Picture a valine on the face of a helix, with binder side chains reaching it from two different loops. It belongs to our target, a DUF1257 domain-containing protein from Archaeoglobus fulgidus, possibly just one domain of it. Every structure and outcome here is a model's prediction, untested by experiment.

Here is the target: MRTRIKNPNREIARLAFEKLVEKYNAKKTSEVVDFFGKRVRVDFGMALKNGTLGIIISDEIEFVGDRFILGNIFEEAQREFGKYYVSIAVMESLRAMGYRVSGKELEGGILIEANR

And here is our starting nanobody, numbered sequentially along its chain: QVQLQESGGGLEQAGDSLRLSCAASGLTDSNYLLGWFRQAPGKEREFVAYIDISSGTLYYTNSVKGRFTISRDNAKNTVYLQMNSLKPEDTAVYYCARVNLERLLDTGLKPDYWGQGTQVTVSS

This is the structural model for those sequences.
Amino acid sequence: MRTRIKNPNREIARLAFEKLVEKYNAKKTSEVVDFFGKRVRVDFGMALKNGTLGIIISDEIEFVGDRFILGNIFEEAQREFGKYYVSIAVMESLRAMGYRVSGKELEGGILIEANR
Amino acid sequence: QVQLQESGGGLEQAGDSLRLSCAASGLTDSNYLLGWFRQAPGKEREFVAYIDISSGTLYYTNSVKGRFTISRDNAKNTVYLQMNSLKPEDTAVYYCARVNLERLLDTGLKPDYWGQGTQVTVSS
Repeated sequence: MRTRIKNPNREIARLAFEKLVEKYNAKKTSEVVDFFGKRVRVDFGMALKNGTLGIIISDEIEFVGDRFILGNIFEEAQREFGKYYVSIAVMESLRAMGYRVSGKELEGGILIEANR
Repeated sequence: QVQLQESGGGLEQAGDSLRLSCAASGLTDSNYLLGWFRQAPGKEREFVAYIDISSGTLYYTNSVKGRFTISRDNAKNTVYLQMNSLKPEDTAVYYCARVNLERLLDTGLKPDYWGQGTQVTVSS
């Protein structure tokens, strides 16, 4: 699946995945089971009650997991990861511009506060 | 060719409201932020607000939090900045801007397209 993020920053992807782990109260893992039942080593992964999901990082971010087992969680996690990744990247960019930045996750979105 | 056209600027009194619009054309996908920067006389251009067109995530600078609201009309590729409780320090030229998210970390929040700007003046 093509992602909206090209040439991802690994540290930002790690932080975004940590947010995902927290959201689902999951356990971290380095290996997930894909749609074909094959064990796949991933850069960051998590074990849920009903399956596993992870990402492989290259010039894009690839999500790995069994969408039949995971159901709506597979697509939801992709959307949430994207939101976390972009918000963290935006915060880092604002910090590089000299802003003091904090973010709060709110119902329906993320609020970023920036001051100089 | 991406083009951004602002409208809605004007002269207001402190405490009043004003709504800016940014009509965007030439957009071929949704992998960008749209939003607003402003530049007061003698100052650097500063970030005001963005919306992530794909996710709907909103970003605000702290000085406008609670007073300004960014929103989008999905049908018209138009982004709005609702400015309430205006203060004299909000006086600036307001620019609509686009940030390409594919290269966000390479270029930071440096927009790849700008509008011409619309003047907002707030008197006390």

That valine is V90. The nanobody's CDR2 and CDR3 cover its helix, the framework lies along the target's strand around I112, and CDR1 reaches the target's R4. We compare each candidate with the best design so far, the template.

We begin with N31Y in CDR1 and S55Q in CDR2, and the pair is predicted to be damaging. Tyrosine still rests against the target's R4 but loses asparagine's hydrogen bonds to it. Glutamine reaches the target's K83, while salt bridges elsewhere are both made and broken.

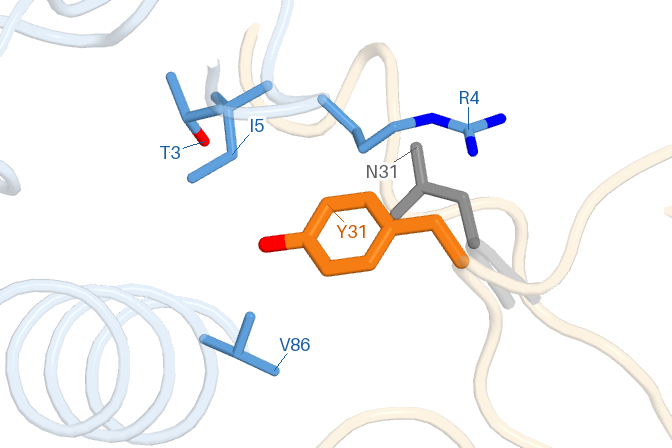
N31Y near the target's R4 and V86, with the old side chain gray, the new one orange and target residues blue. In every panel, a dashed line is a polar contact in that particular model; some don't hold up in repeat predictions, and the text doesn't count them.

Take Y59D in CDR2 with L101V in CDR3. This candidate is far less likely to bind, by the model, which cannot place it reliably. Y59 normally covers the target's S87, V90 and I112, and L101 meets V86. A small, charged aspartate seems ill suited to that largely hydrophobic surface, though either swap could contribute.

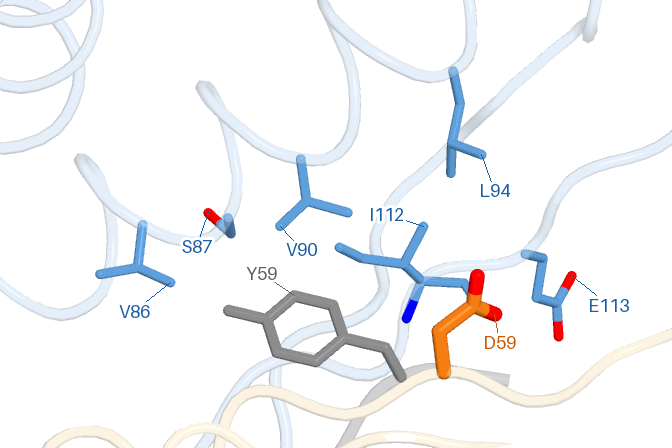
Y59D with the target's S87, V90 and I112.

Two CDR1 swaps, N31D and L33E, are predicted to be severely damaging. No dependable pose emerges. Aspartate might complement the target's R4, but glutamate brings a charge where leucine grazes V90, and burying it could be costly.

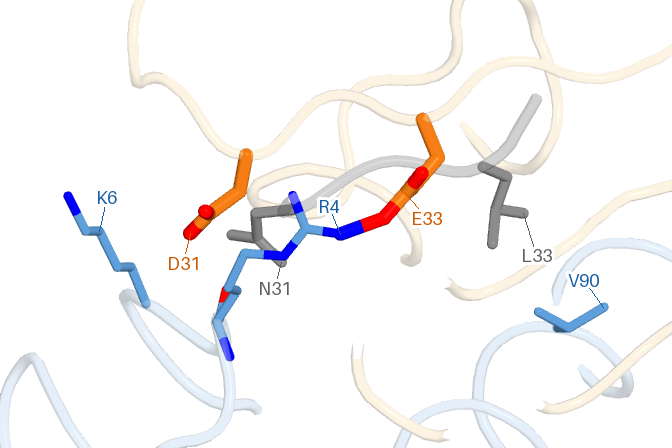
N31D and L33E with the target's R4, K6 and V90.

Within CDR2, D52Y plus Y59P leaves the nanobody less likely to bind, by the model. Position 52 trades its salt bridge with the target's R4 for packing on V86. Proline keeps none of Y59's contacts, and the pose shifts.

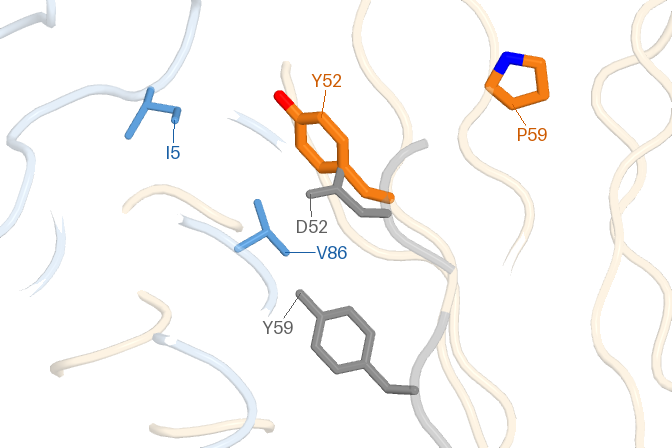
Y59P and D52Y near the target's I5 and V86, with the old binder laid onto the new pose.

What about Y59N with E102A in CDR3? The predicted effect is damaging, and the pose is uncertain. Asparagine lacks the ring that covers the target's V90, while alanine removes most of a side chain that lies against K6.

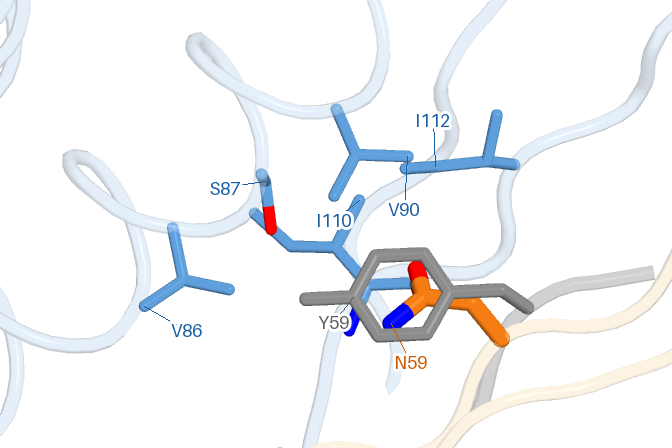
Y59N with the target's S87, V90 and I112.

Pairing Y59H with G108R in CDR3 is predicted to be damaging. Histidine offers a smaller, more polar ring, and arginine adds bulk where glycine skims the target's S93. Without a trustworthy pose, we cannot say which matters.

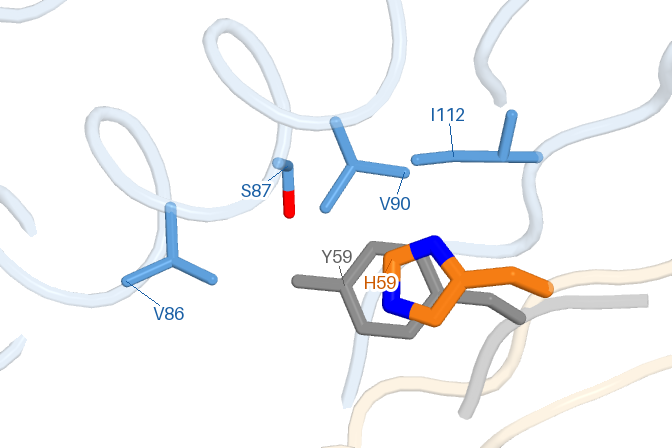
Y59H with the target's V86, V90 and I112.

Now consider S55R in CDR2 and T107D in CDR3, a combination predicted to be advantageous. Serine only brushes the target's R4, whereas arginine's long side chain lies along K83 and V86. Position 107 has no steady contact before or after. The binder's L109 picks up the target's M97, while N31 and D52 loosen their hold on R4. Arginine's reach is a plausible explanation, though it is not isolated. Both swaps enter the template.

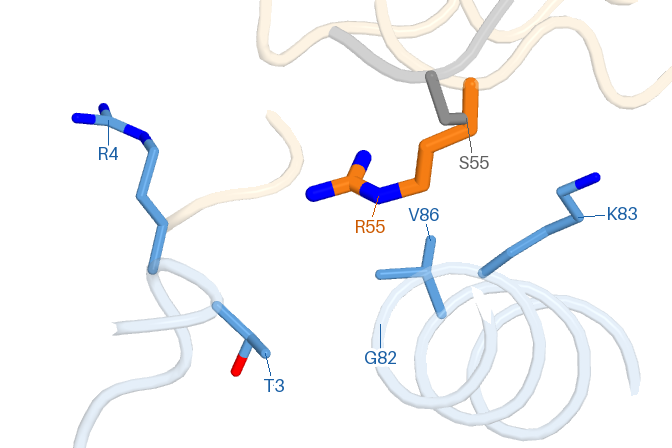
S55R with the target's R4, K83 and V86.

With L33F, R55T and Y59F, the candidate is less likely to bind, by the model. Both phenylalanines pack on the target's V86 and V90, and F59 keeps tyrosine's contacts. But threonine meets G82 instead of K83 and V86, and framework F47 loses its backbone hydrogen bond to the target's Y99. Added aromatic packing apparently does not compensate.

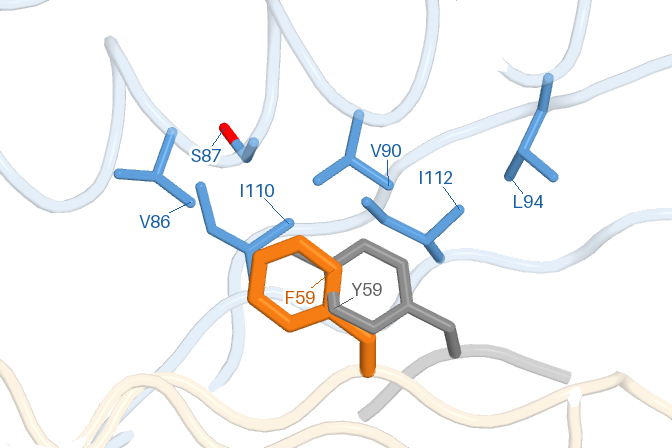
Y59F with the target's V86, S87, V90 and I112.

Next come L58F, Y59K and L105F, predicted to be very damaging together. The model finds no convincing pose. In the template, L58's backbone bonds to the target's I110, and L105 in CDR3 skirts I12 and Y85. Extra bulk might disturb either spot, and lysine brings charge toward V90.

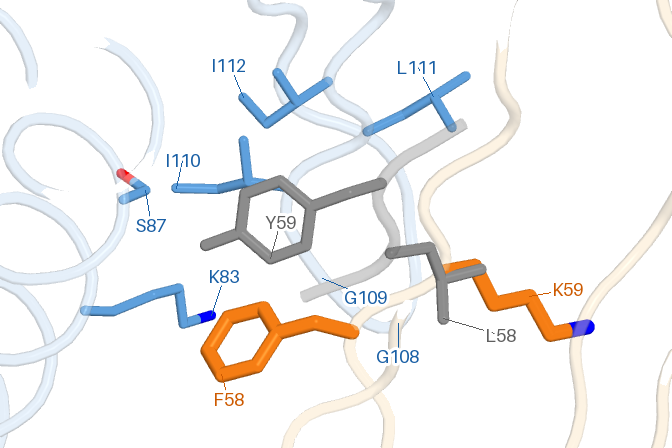
Y59K and L58F near the target's S87, I110 and I112, with the variant laid onto the earlier pose.

Combine Y59F with L101R and L105R, and binding becomes far less likely, by the model. The pose is unresolved. Since phenylalanine can keep position 59's contacts, suspicion falls on the CDR3 arginines, which replace leucines beside the target's hydrophobic V86 and I12.

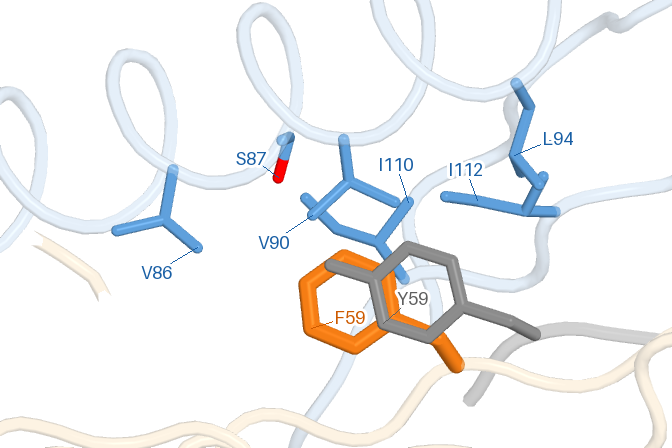
Y59F with the target's V90, L94 and I112.

For Y59H with L109V in CDR3, the prediction is heavily damaging. Histidine retains all of tyrosine's partners. Valine, shorter than leucine, keeps the target's L94 but gives up V90, S93 and M97. That lost coverage may matter, as may CDR2's lost contacts with the target's K83 and I110.

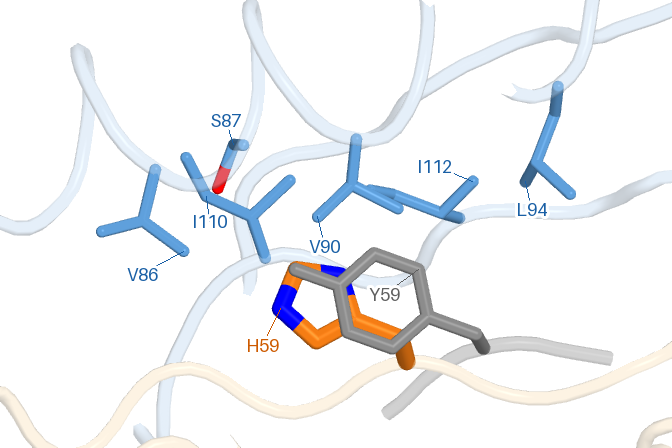
Y59H with the target's S87, V90 and I112.

The CDR2 swaps R55I and T57V are predicted to be damaging. Both branched side chains settle on the target's K83, so position 55 lets go of V86 and position 57 leaves I110. The loop seems to lose its span from helix to strand.

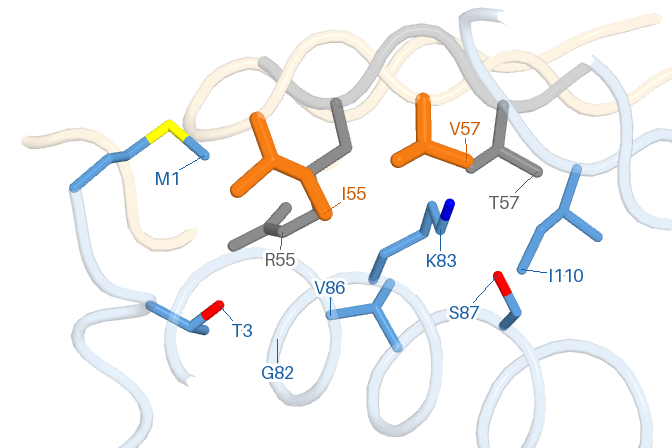
R55I and T57V with the target's K83, V86 and I110.

Try L33F with L109Y, and the model rates binding far less likely. F33 packs on the target's V86 and V90. Y109 leaves V90, L94 and M97 for I12 and A89, and hydrogen-bonds to Y85. The pose shifts, and the binder's L101 and L104 lose their helix contacts, suggesting that the larger rings fit only through rearrangement.

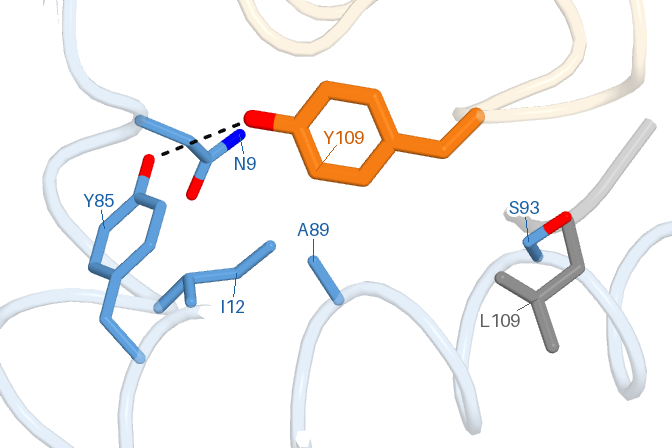
L109Y with the target's I12, Y85 and A89, the old binder laid onto the new pose.

Here we have N31D in CDR1 with L101V and L104H in CDR3, and the set is predicted to be strongly advantageous. D31 only grazes the target's R4, as N31 does in the template, and V101 eases off V86. H104 leaves A89 and V90 for light contact with the more polar K6, N7, N9 and Y85. The binder's F37 gains M97, Y50 gains V90, and L109 moves its packing from S93, L94 and M97 to A89. These contacts do not readily explain so large a gain. All three swaps join the template, although two also appear in earlier losing candidates.

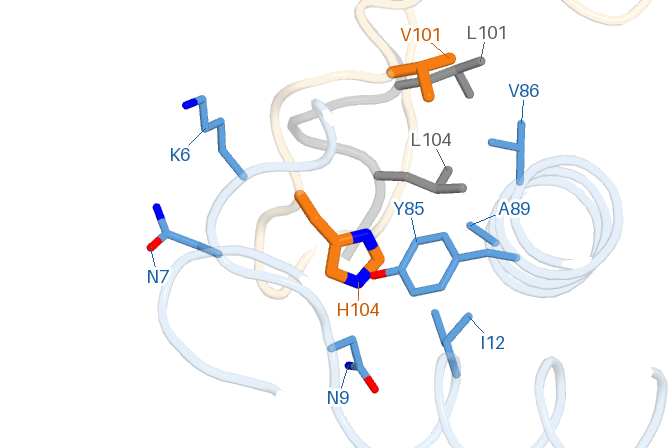
L104H and L101V with the target's K6, N9, Y85 and V86, the old binder laid onto the new pose.

Back in CDR2, D52P with R55H is far less likely to bind, by the model. Proline loses aspartate's faint touch on the target's V86, and histidine keeps V86 but drops K83. Shorter reach and a constrained backbone may both contribute.

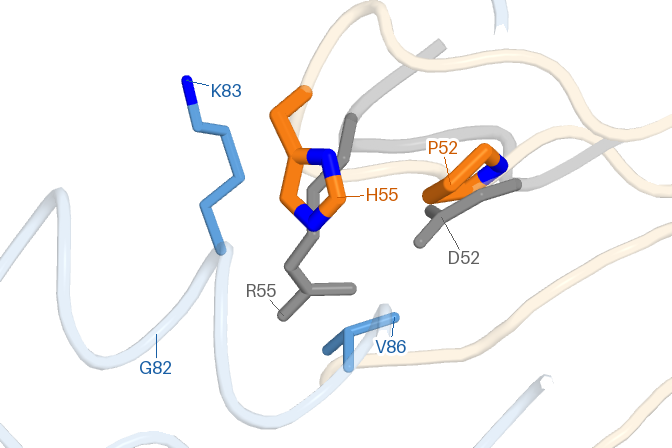
R55H and D52P with the target's G82, K83 and V86.

Putting D29A in CDR1 alongside Y59V is predicted to be very damaging. Alanine loses a marginal contact with the target's R4. Valine holds V90 and I112 but not S87, hinting that hydrophobicity alone cannot replace a broad ring.

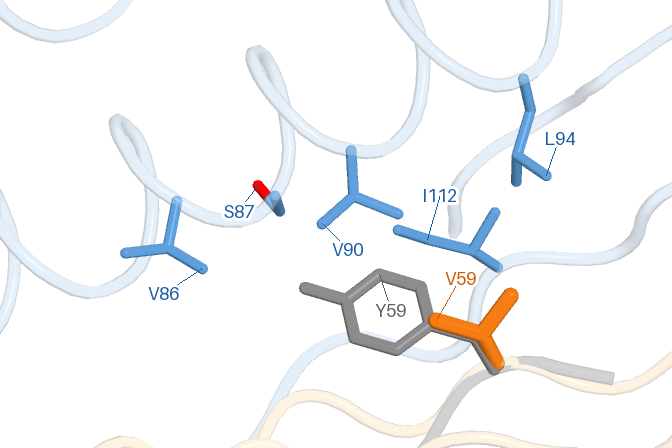
Y59V with the target's S87, V90 and I112.

Then there are Y50R and L58F in CDR2 with L109F in CDR3, which make binding much less likely, by the model. No reliable pose appears. Arginine replaces a ring resting on the target's V90, while the phenylalanines add bulk beside its strand and A89. Any of them could be responsible.

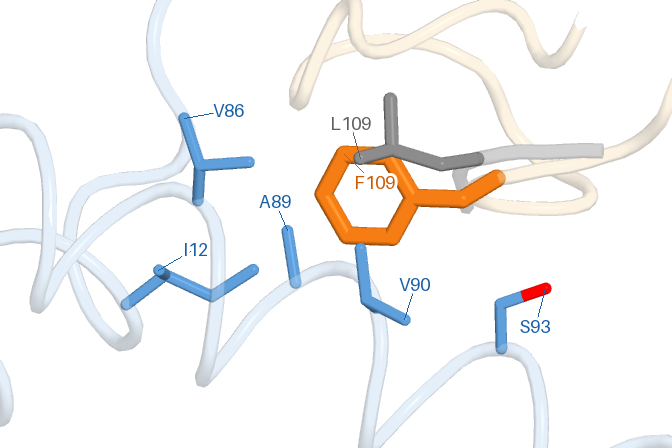
L109F with the target's A89, V90 and S93, the variant laid onto the earlier pose.

Our best design, then, carries N31D, S55R, L101V, L104H and T107D. By the model, it is far more likely to bind than the start, and its interface is confidently predicted.

Its sequence is: QVQLQESGGGLEQAGDSLRLSCAASGLTDSDYLLGWFRQAPGKEREFVAYIDISRGTLYYTNSVKGRFTISRDNAKNTVYLQMNSLKPEDTAVYYCARVNVERHLDDGLKPDYWGQGTQVTVSS

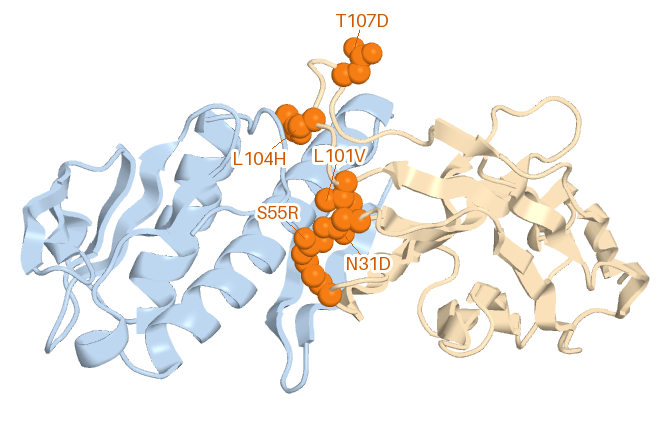
The whole final complex, with the target pale blue, the binder pale orange and changed side chains as orange spheres.

So what does this target want? The predictions favor hydrophobic cover for its V90, supplied by the binder's L33, Y50 and Y59. They favor a long arginine at 55 across the target's K83 and V86, threonine at 57 on I110, and leucine at 109 against the helix. The framework matters too: F37 meets the target's M97, F47 meets L94 and Y99, Y60 and N62 form backbone hydrogen bonds along its strand, and K65 makes a salt bridge with its E113. In CDR3, the favored design has valine at 101, histidine at 104 and a backbone bond from E102 to the target's K6.

The predictions discourage charge near V90, shorter side chains at 55, and replacing Y59 or L109. Every swap comes with others, though, so these remain inferences from combinations.